Scientist: What are the two sequences?

Colleague: The target is adenylyl-sulfate kinase from Betaproteobacteria: MKKHPSTFWLTGLSAAGKTTLAHALADSLAAAGLACQILDGDVVRQELCRDLGFSREDRCENVRRVAQQCRKINEAGTWAIVALISPYRADRARARQIVGESKFFEVHLATPLSVCEARDPKGLYRKARTGDIANMTGIDDPYEVPLNPELRLDTGTQPLAECVAAAIGLLRLGDIA

The starting design is a minibinder of 73 residues: SEDEKFRKELKKLLKKLEKAPPKDEKEFKELRKRLKKLFKKAFNNKYSSESYILIGALLFLYVVHRENYKANQ

The predicted pose of the binder on its target:
């Protein structure tokens, strides 16, 4: 019992590769014998945050609820992997406090906006550019780049294998009970 | 060093697995058992970041090979 179950918090723009990385990381950790649970934005919206919209206050509450769930997951012996845009530094800082400083690995997918827009798998960037939707992070809402993430990745230049390996490398930082 | 010997073992295994995936359930089971031991050793020791990264690369390659094997059954 050398390291506590912890949380990988994947933050970045829509289409930066958060969900793809989350699933690959979870599968790799499971192969190593670590039970994992993924909390992605779609699941979170439907299960934890059905009552929330996209205001600054709602985004803050969304992140707070997810962080509380991660703490519960970790306390139950399971690793947590979060795939949320989570655009505000203050909100991610609070999430780190809720989960616990030594159990929180902030992973910034710094994939450039131009790459994310070119991918545009849900058409959300196109809709935001034409004005069909509002409050699109990186277009008409801010994304506050993490200042001191445990790991910074660019899925436009780094293959998935490299991203997963780097994320697993963060386990050397985990606290010892 | 023990860390350097460990990294050499991991690199050799990684090279082997890139060329020759496990062929059946028995080989997958033995590989996973070996990877879990190597992971636990790295996890319980203060080895270099490269050692952890190499273990991560091996775990992901195992997952890829496992999924390809399952898809071909």
């Amino acid at each position: 019992m050398k390291k506590h179950p912890s949380t990988f918090w994947l933050t970045g723009l829509s289409a930066a590769g958060k969900t793809t990385l989350a699933h690959a990381l979870a599968d790799s950790l499971a192969a190593a014998g670590l039970a994992c649970q993924i909390l992605d934005g779609d699941v979170v919206r439907q299960e934890l945050c059905r009552d929330l919209g996209f205001s600054r206050e709602d985004r803050c509450e969304n992140v707070r609820r997810v962080a509380q769930q991660c703490r519960k997951i970790n306390e139950a012996g399971t690793w947590a992997i979060v795939a949320l845009i989570s655009p505000y530094r203050a909100d991610r800082a609070r999430a780190r406090q809720i989960v616990g400083e030594s159990k929180f690995f902030e992973v910034h997918l710094a994939t450039p906006l131009s790459v994310c827009e070119a991918r545009d798998p849900k058409g959300l960037y196109r809709k935001a550019r034409t004005g069909d939707i509002a409050n699109m992070t990186g277009i008409d809402d801010p994304y506050e780049v993490p200042l001191n993430p445990e790991l910074r990745l660019d899925t436009g230049t780094q293959p998935l294998a490299e991203c997963v390996a780097a994320a697993i490398g963060l386990l050397r930082l985990g606290d010892i009970a | 060093s023990e860390d350097e010997k460990f990294r050499k073992e991991l690199k050799k295994l990684l090279k082997k697995l890139e060329k020759a995936p496990p062929k059946d359930e028995k080989e997958f089971k033995e590989l996973r058992k070996r990877l879990k031991k190597l992971f636990k050793k790295a996890f319980n020791n203060k080895y270099s970041s490269e050692s952890y990264i190499l273990i991560g690369a091996l775990l992901f390659l195992y997952v890829v090979h496992r999924e390809n094997y399952k898809a071909n059954q």

Scientist: Where do they meet?

Colleague: The binder's second and third helices face two helical stretches of the target, A24 to A32 and L160 to R172, along with loop residues such as K3 and L34. All structures and binding changes here are computational predictions, with no measurement to confirm them. Each mutation is made in the binder and judged against the best design so far, the template.

Scientist: What does F to Q at position 60 do?

Colleague: Predicted binding is reduced. F60, on the third helix, rests against the target's A24, L160, A161 and V164. Glutamine keeps A161 and V164 and adds a hydrogen bond to S28, but gives up A24 and L160. One polar bond apparently cannot replace a ring covering this hydrophobic patch, so F60 stays.

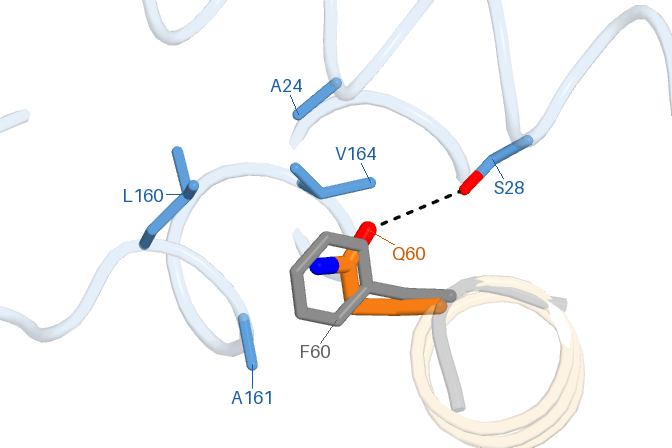
F to Q at position 60, with the old side chain in gray, the new one in orange, and target residues A24, S28, L160, A161 and V164 in blue. Here and below, any dashes link polar atoms that lie close in one sampled model; only those that persist from model to model count as bonds in the text.

Scientist: And L to M at position 59?

Colleague: That is expected to hurt badly. L59, also on the third helix, lies against the target's A31 and A32. With methionine, the binder's placement becomes too uncertain to describe contacts. Both side chains are hydrophobic, so leucine's compact, branched shape may be what suits these alanines. The template keeps it.

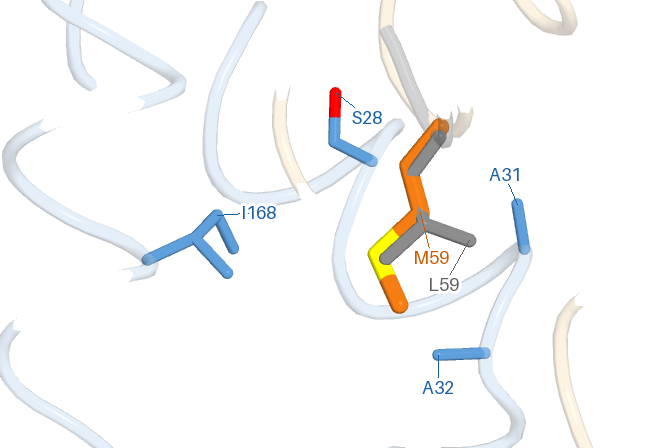
L to M at position 59, near target residues S28, A31, A32 and I168.

Scientist: How about N to G at position 44?

Colleague: It brings a large predicted loss and is discarded. N44, on the second helix, only grazes the target's K2, and glycine makes no consistent contact. Yet the binder shifts, and its R32, I53 and F60 lose touch with the target's A31, A165 and A24, respectively. The faint original contact hardly explains this, though glycine's flexibility might loosen the helix.

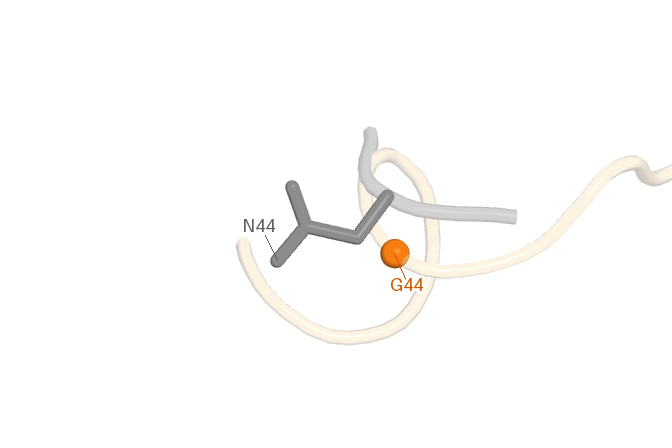
N to G at position 44, with the two binders overlaid and no target residue near enough to draw.

Scientist: What happens with F to K at position 39?

Colleague: This design is expected to be a weaker binder. F39 reaches from the second helix to the target's A32, L34 and L171. Lysine merely brushes I176 and A177, and the binder sits differently. A charged tip is probably a poor match for that nonpolar cluster, and F39 remains.

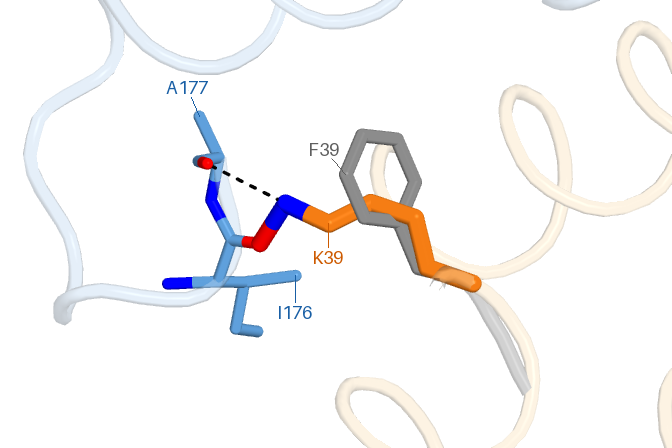
F to K at position 39, with the two binders overlaid, beside target residues I176 and A177.

Scientist: What about Y to Q at position 52?

Colleague: It is predicted to diminish binding sharply. Y52, on the third helix, lies across the target's G169, L171 and R172. Glycine leaves room for a flat ring to approach, and leucine and the arginine stem offer nonpolar surface. Glutamine presumably cannot cover the same area, although its design has no reliable placement to inspect. Y52 is retained.

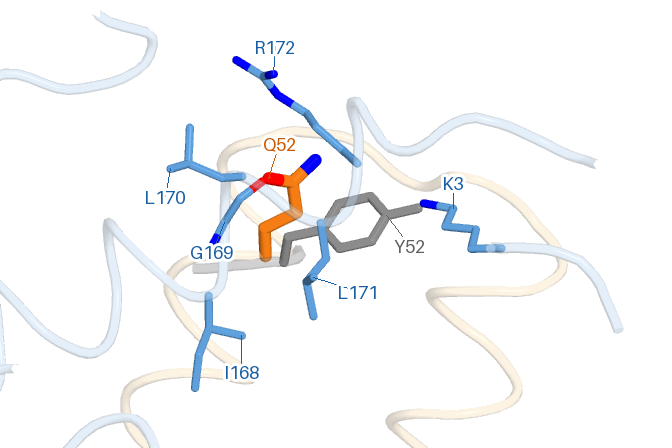
Y to Q at position 52, overlaid on the template's pose near target residues G169, L171 and R172.

Scientist: And L to I at position 58?

Colleague: Predicted binding is essentially unchanged. Neither side chain makes lasting contact with the target from this spot on the third helix, which probably explains the tolerance. Elsewhere, the binder's F43 picks up the target's L34 without clear benefit. The template stays as it is.

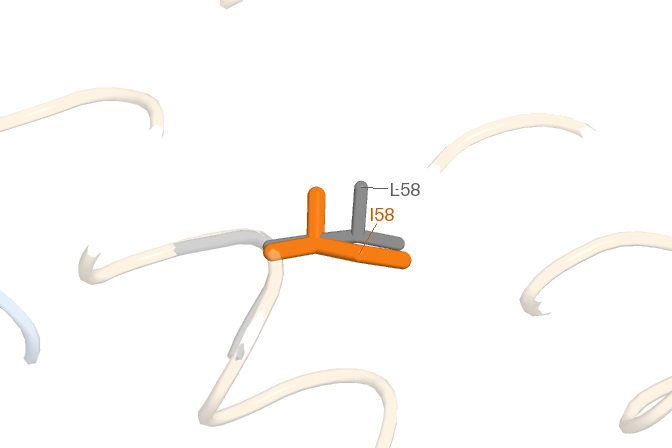
L to I at position 58, with no target residue near enough to draw.

Scientist: What comes of F to E at position 43?

Colleague: Predicted binding is improved. F43, on the second helix, touches the target's K3, W79 and L171. Glutamate gives up the latter two, but stays against K3 and hydrogen-bonds to its backbone. An acid plausibly suits this lysine-bearing loop better than a ring does. This design becomes the template.

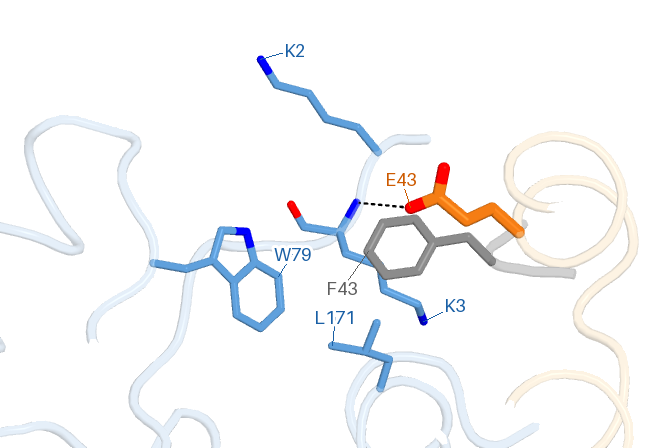
F to E at position 43, with target residues K2, K3, W79 and L171.

Scientist: How does G to W at position 56 fare?

Colleague: It is expected to be a much weaker binder and is set aside. G56, on the third helix, lightly touches the target's V164, A165 and I168. With tryptophan, no dependable arrangement of the complex emerges. The helices probably pass too closely here to admit such bulk, so a lightly contacting glycine need not mark a cavity.

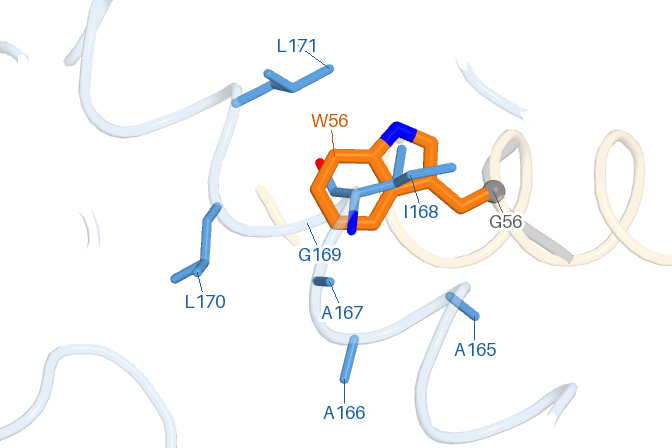
G to W at position 56, overlaid on the template's pose along target residues A165 to L171.

Scientist: And K to Q at position 36?

Colleague: That gives a predicted gain. K36, on the second helix, leans on the target's A32. Glutamine preserves that contact and adds a hydrogen bond to the backbone of A31, while the binder's S49 loses contact with the target's R172. Backbone carbonyls are often exposed where a helix ends, which may explain why an amide fits here. Q36 joins E43 in the template.

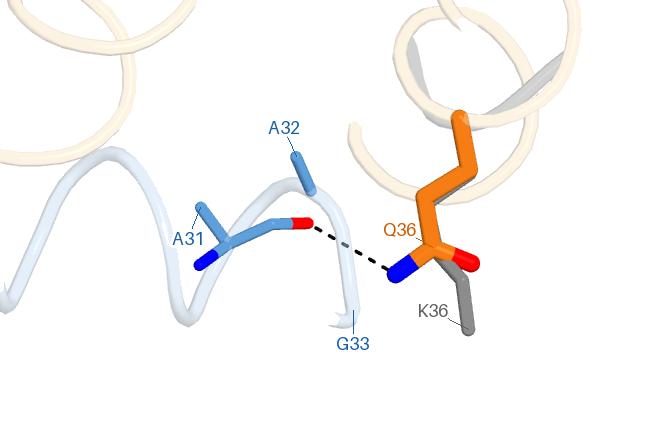
K to Q at position 36, beside target residues A31, A32 and G33.

Scientist: What does L to E at position 59 do?

Colleague: Predicted binding is greatly reduced. In this template, L59 sits against the target's S28, A31 and A32, whereas the glutamate design cannot be placed with confidence. Burying a charge there would likely be costly. Since methionine also fares poorly, shape seems to matter as well as hydrophobicity. L59 stays.

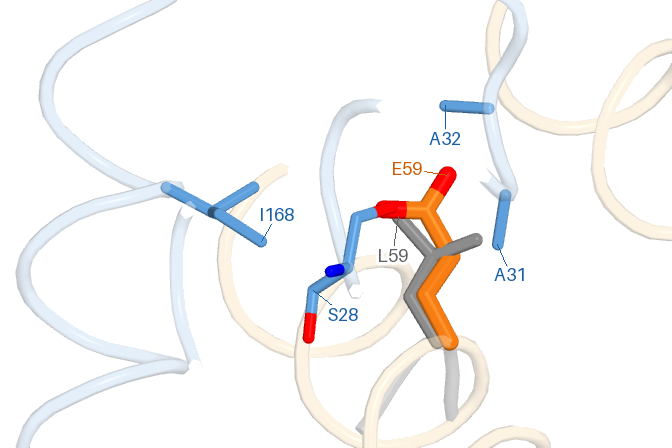
L to E at position 59, overlaid on the template's pose near target residues S28, A31, A32 and I168.

Scientist: What about E to F at position 43, now that Q36 is present?

Colleague: The reversal is expected to hurt. Phenylalanine touches the target's K3 and D175, but lacks glutamate's hydrogen bond to the K3 backbone. The binder's Y52 also loses its hydrogen bond and packing with K3, while F39 gains the target's A32. The polar contacts seem to outweigh any repulsion between E43 and nearby D175, so E43 is kept.

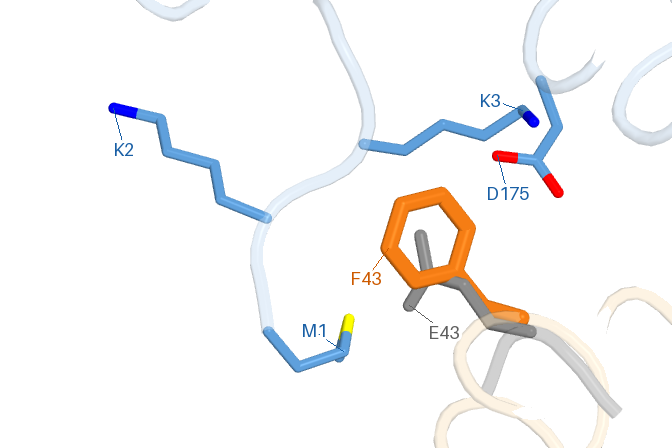
E to F at position 43, with target residues M1, K2, K3 and D175.

Scientist: And F to Y at position 60?

Colleague: Predicted binding holds about level. Tyrosine covers the target's A24, L160, A161 and V164 just as phenylalanine does. Elsewhere, the binder's S49 regains R172 and Y52 loses its hydrogen bond to K3. Set beside the glutamine result, this suggests the ring matters and the hydroxyl is merely tolerated. The template keeps F60.

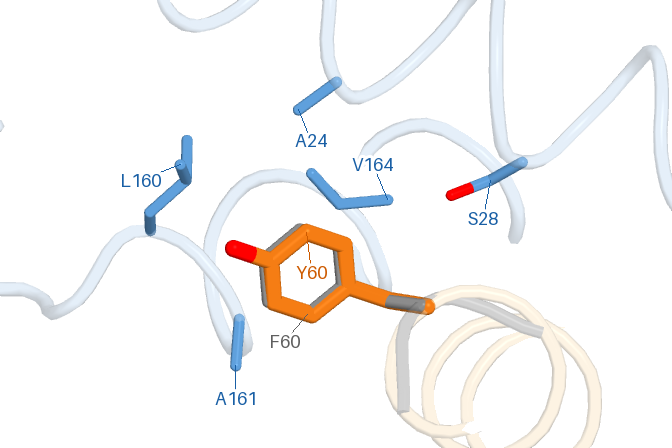
F to Y at position 60, among target residues A24, S28, L160, A161 and V164.

Scientist: How about A to Y at position 57?

Colleague: It is predicted to boost binding. A57, on the third helix, scarcely reaches the target's A165, while tyrosine spreads over A161, E162 and A165. Here too, S49 regains R172 and Y52 loses its bond to K3, but those shifts bring no benefit with Y60, so the added coverage is the likelier cause. Unlike position 56, this spot appears to have room. Y57 enters the template.

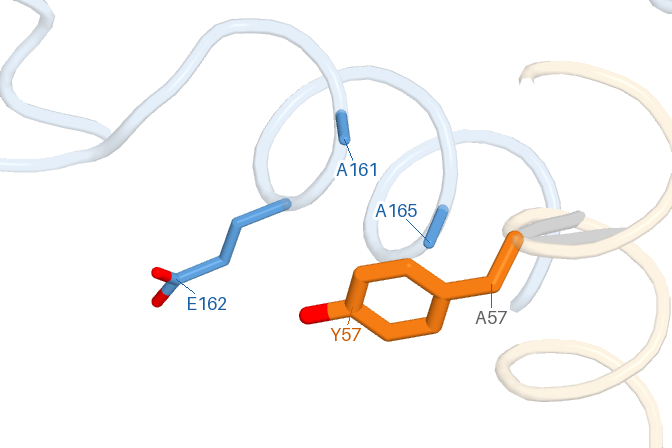
A to Y at position 57, with target residues A161, E162 and A165.

Scientist: What happens with S to L at position 49?

Colleague: There is no clear change in predicted binding. S49, on the third helix, touches the target's R172, and leucine touches G169 instead. The binder's Y52 meanwhile loses G169 and gains a hydrogen bond to the target's D175. These exchanges appear to cancel, and S49 remains.

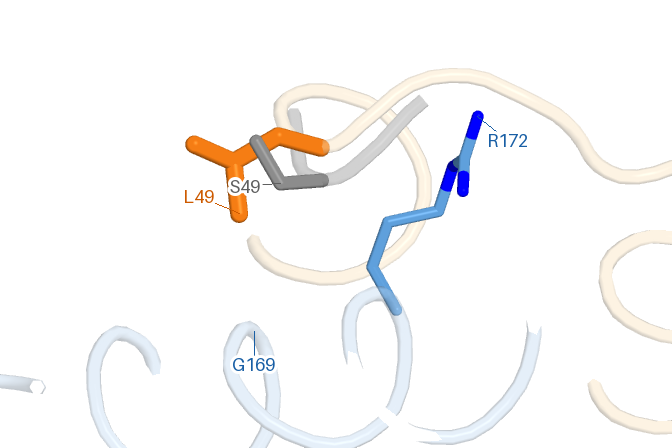
S to L at position 49, beside target residues G169 and R172.

Scientist: And E to D at position 43?

Colleague: Predicted binding stays about the same. Aspartate trades the hydrogen bond to the target's K3 backbone for a salt bridge with K3, and touches both that lysine and M1. Either acid seems able to engage this loop. The template retains E43.

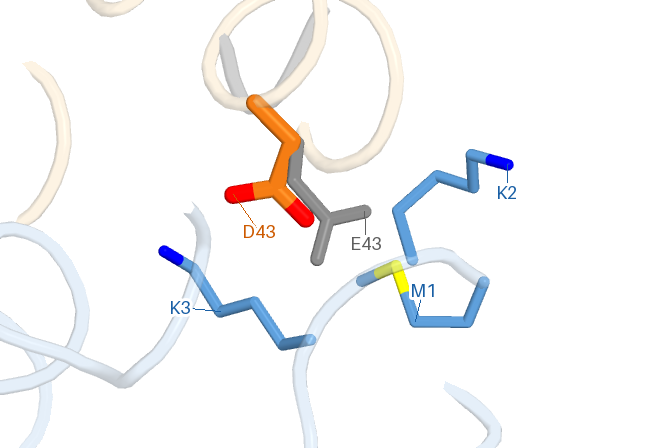
E to D at position 43, with target residues M1, K2 and K3.

Scientist: Which design is best overall?

Colleague: The one combining F to E at position 43, K to Q at position 36 and A to Y at position 57. It is expected to be a far stronger binder than the starting design, and its interface is modelled with confidence.

Its sequence is: SEDEKFRKELKKLLKKLEKAPPKDEKEFKELRKRLQKLFKKAENNKYSSESYILIGYLLFLYVVHRENYKANQ

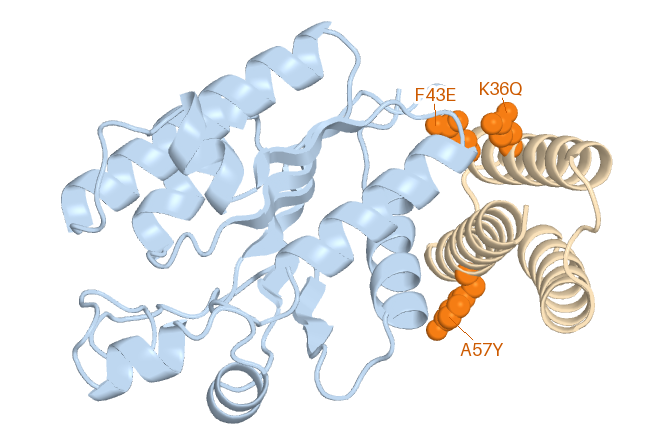
The whole final complex, with the target in pale blue, the binder in pale orange, and the side chains that differ from the start as orange spheres.

Scientist: So what does this target want from a binder?

Colleague: The predictions favor a largely hydrophobic interface with a few well-placed polar partners. That means phenylalanine at binder position 39 against the target's L34 and L171, tyrosine at 52 across G169, L171 and R172, and leucine at 59 against S28, A31 and A32. Position 60 takes either phenylalanine or tyrosine over L160, A161 and V164, and tyrosine at 57 extends coverage along that helix. The favored polar partners are glutamine at 36 for the A31 backbone and either acid at 43 for K3.

Positions 49 and 58 tolerate the substitutions tried. The predictions argue against glutamine or lysine replacing the rings at 39, 52 and 60 where each was tried, methionine or glutamate at 59, glycine at 44, and tryptophan's bulk at 56, where the helices appear to need a close approach.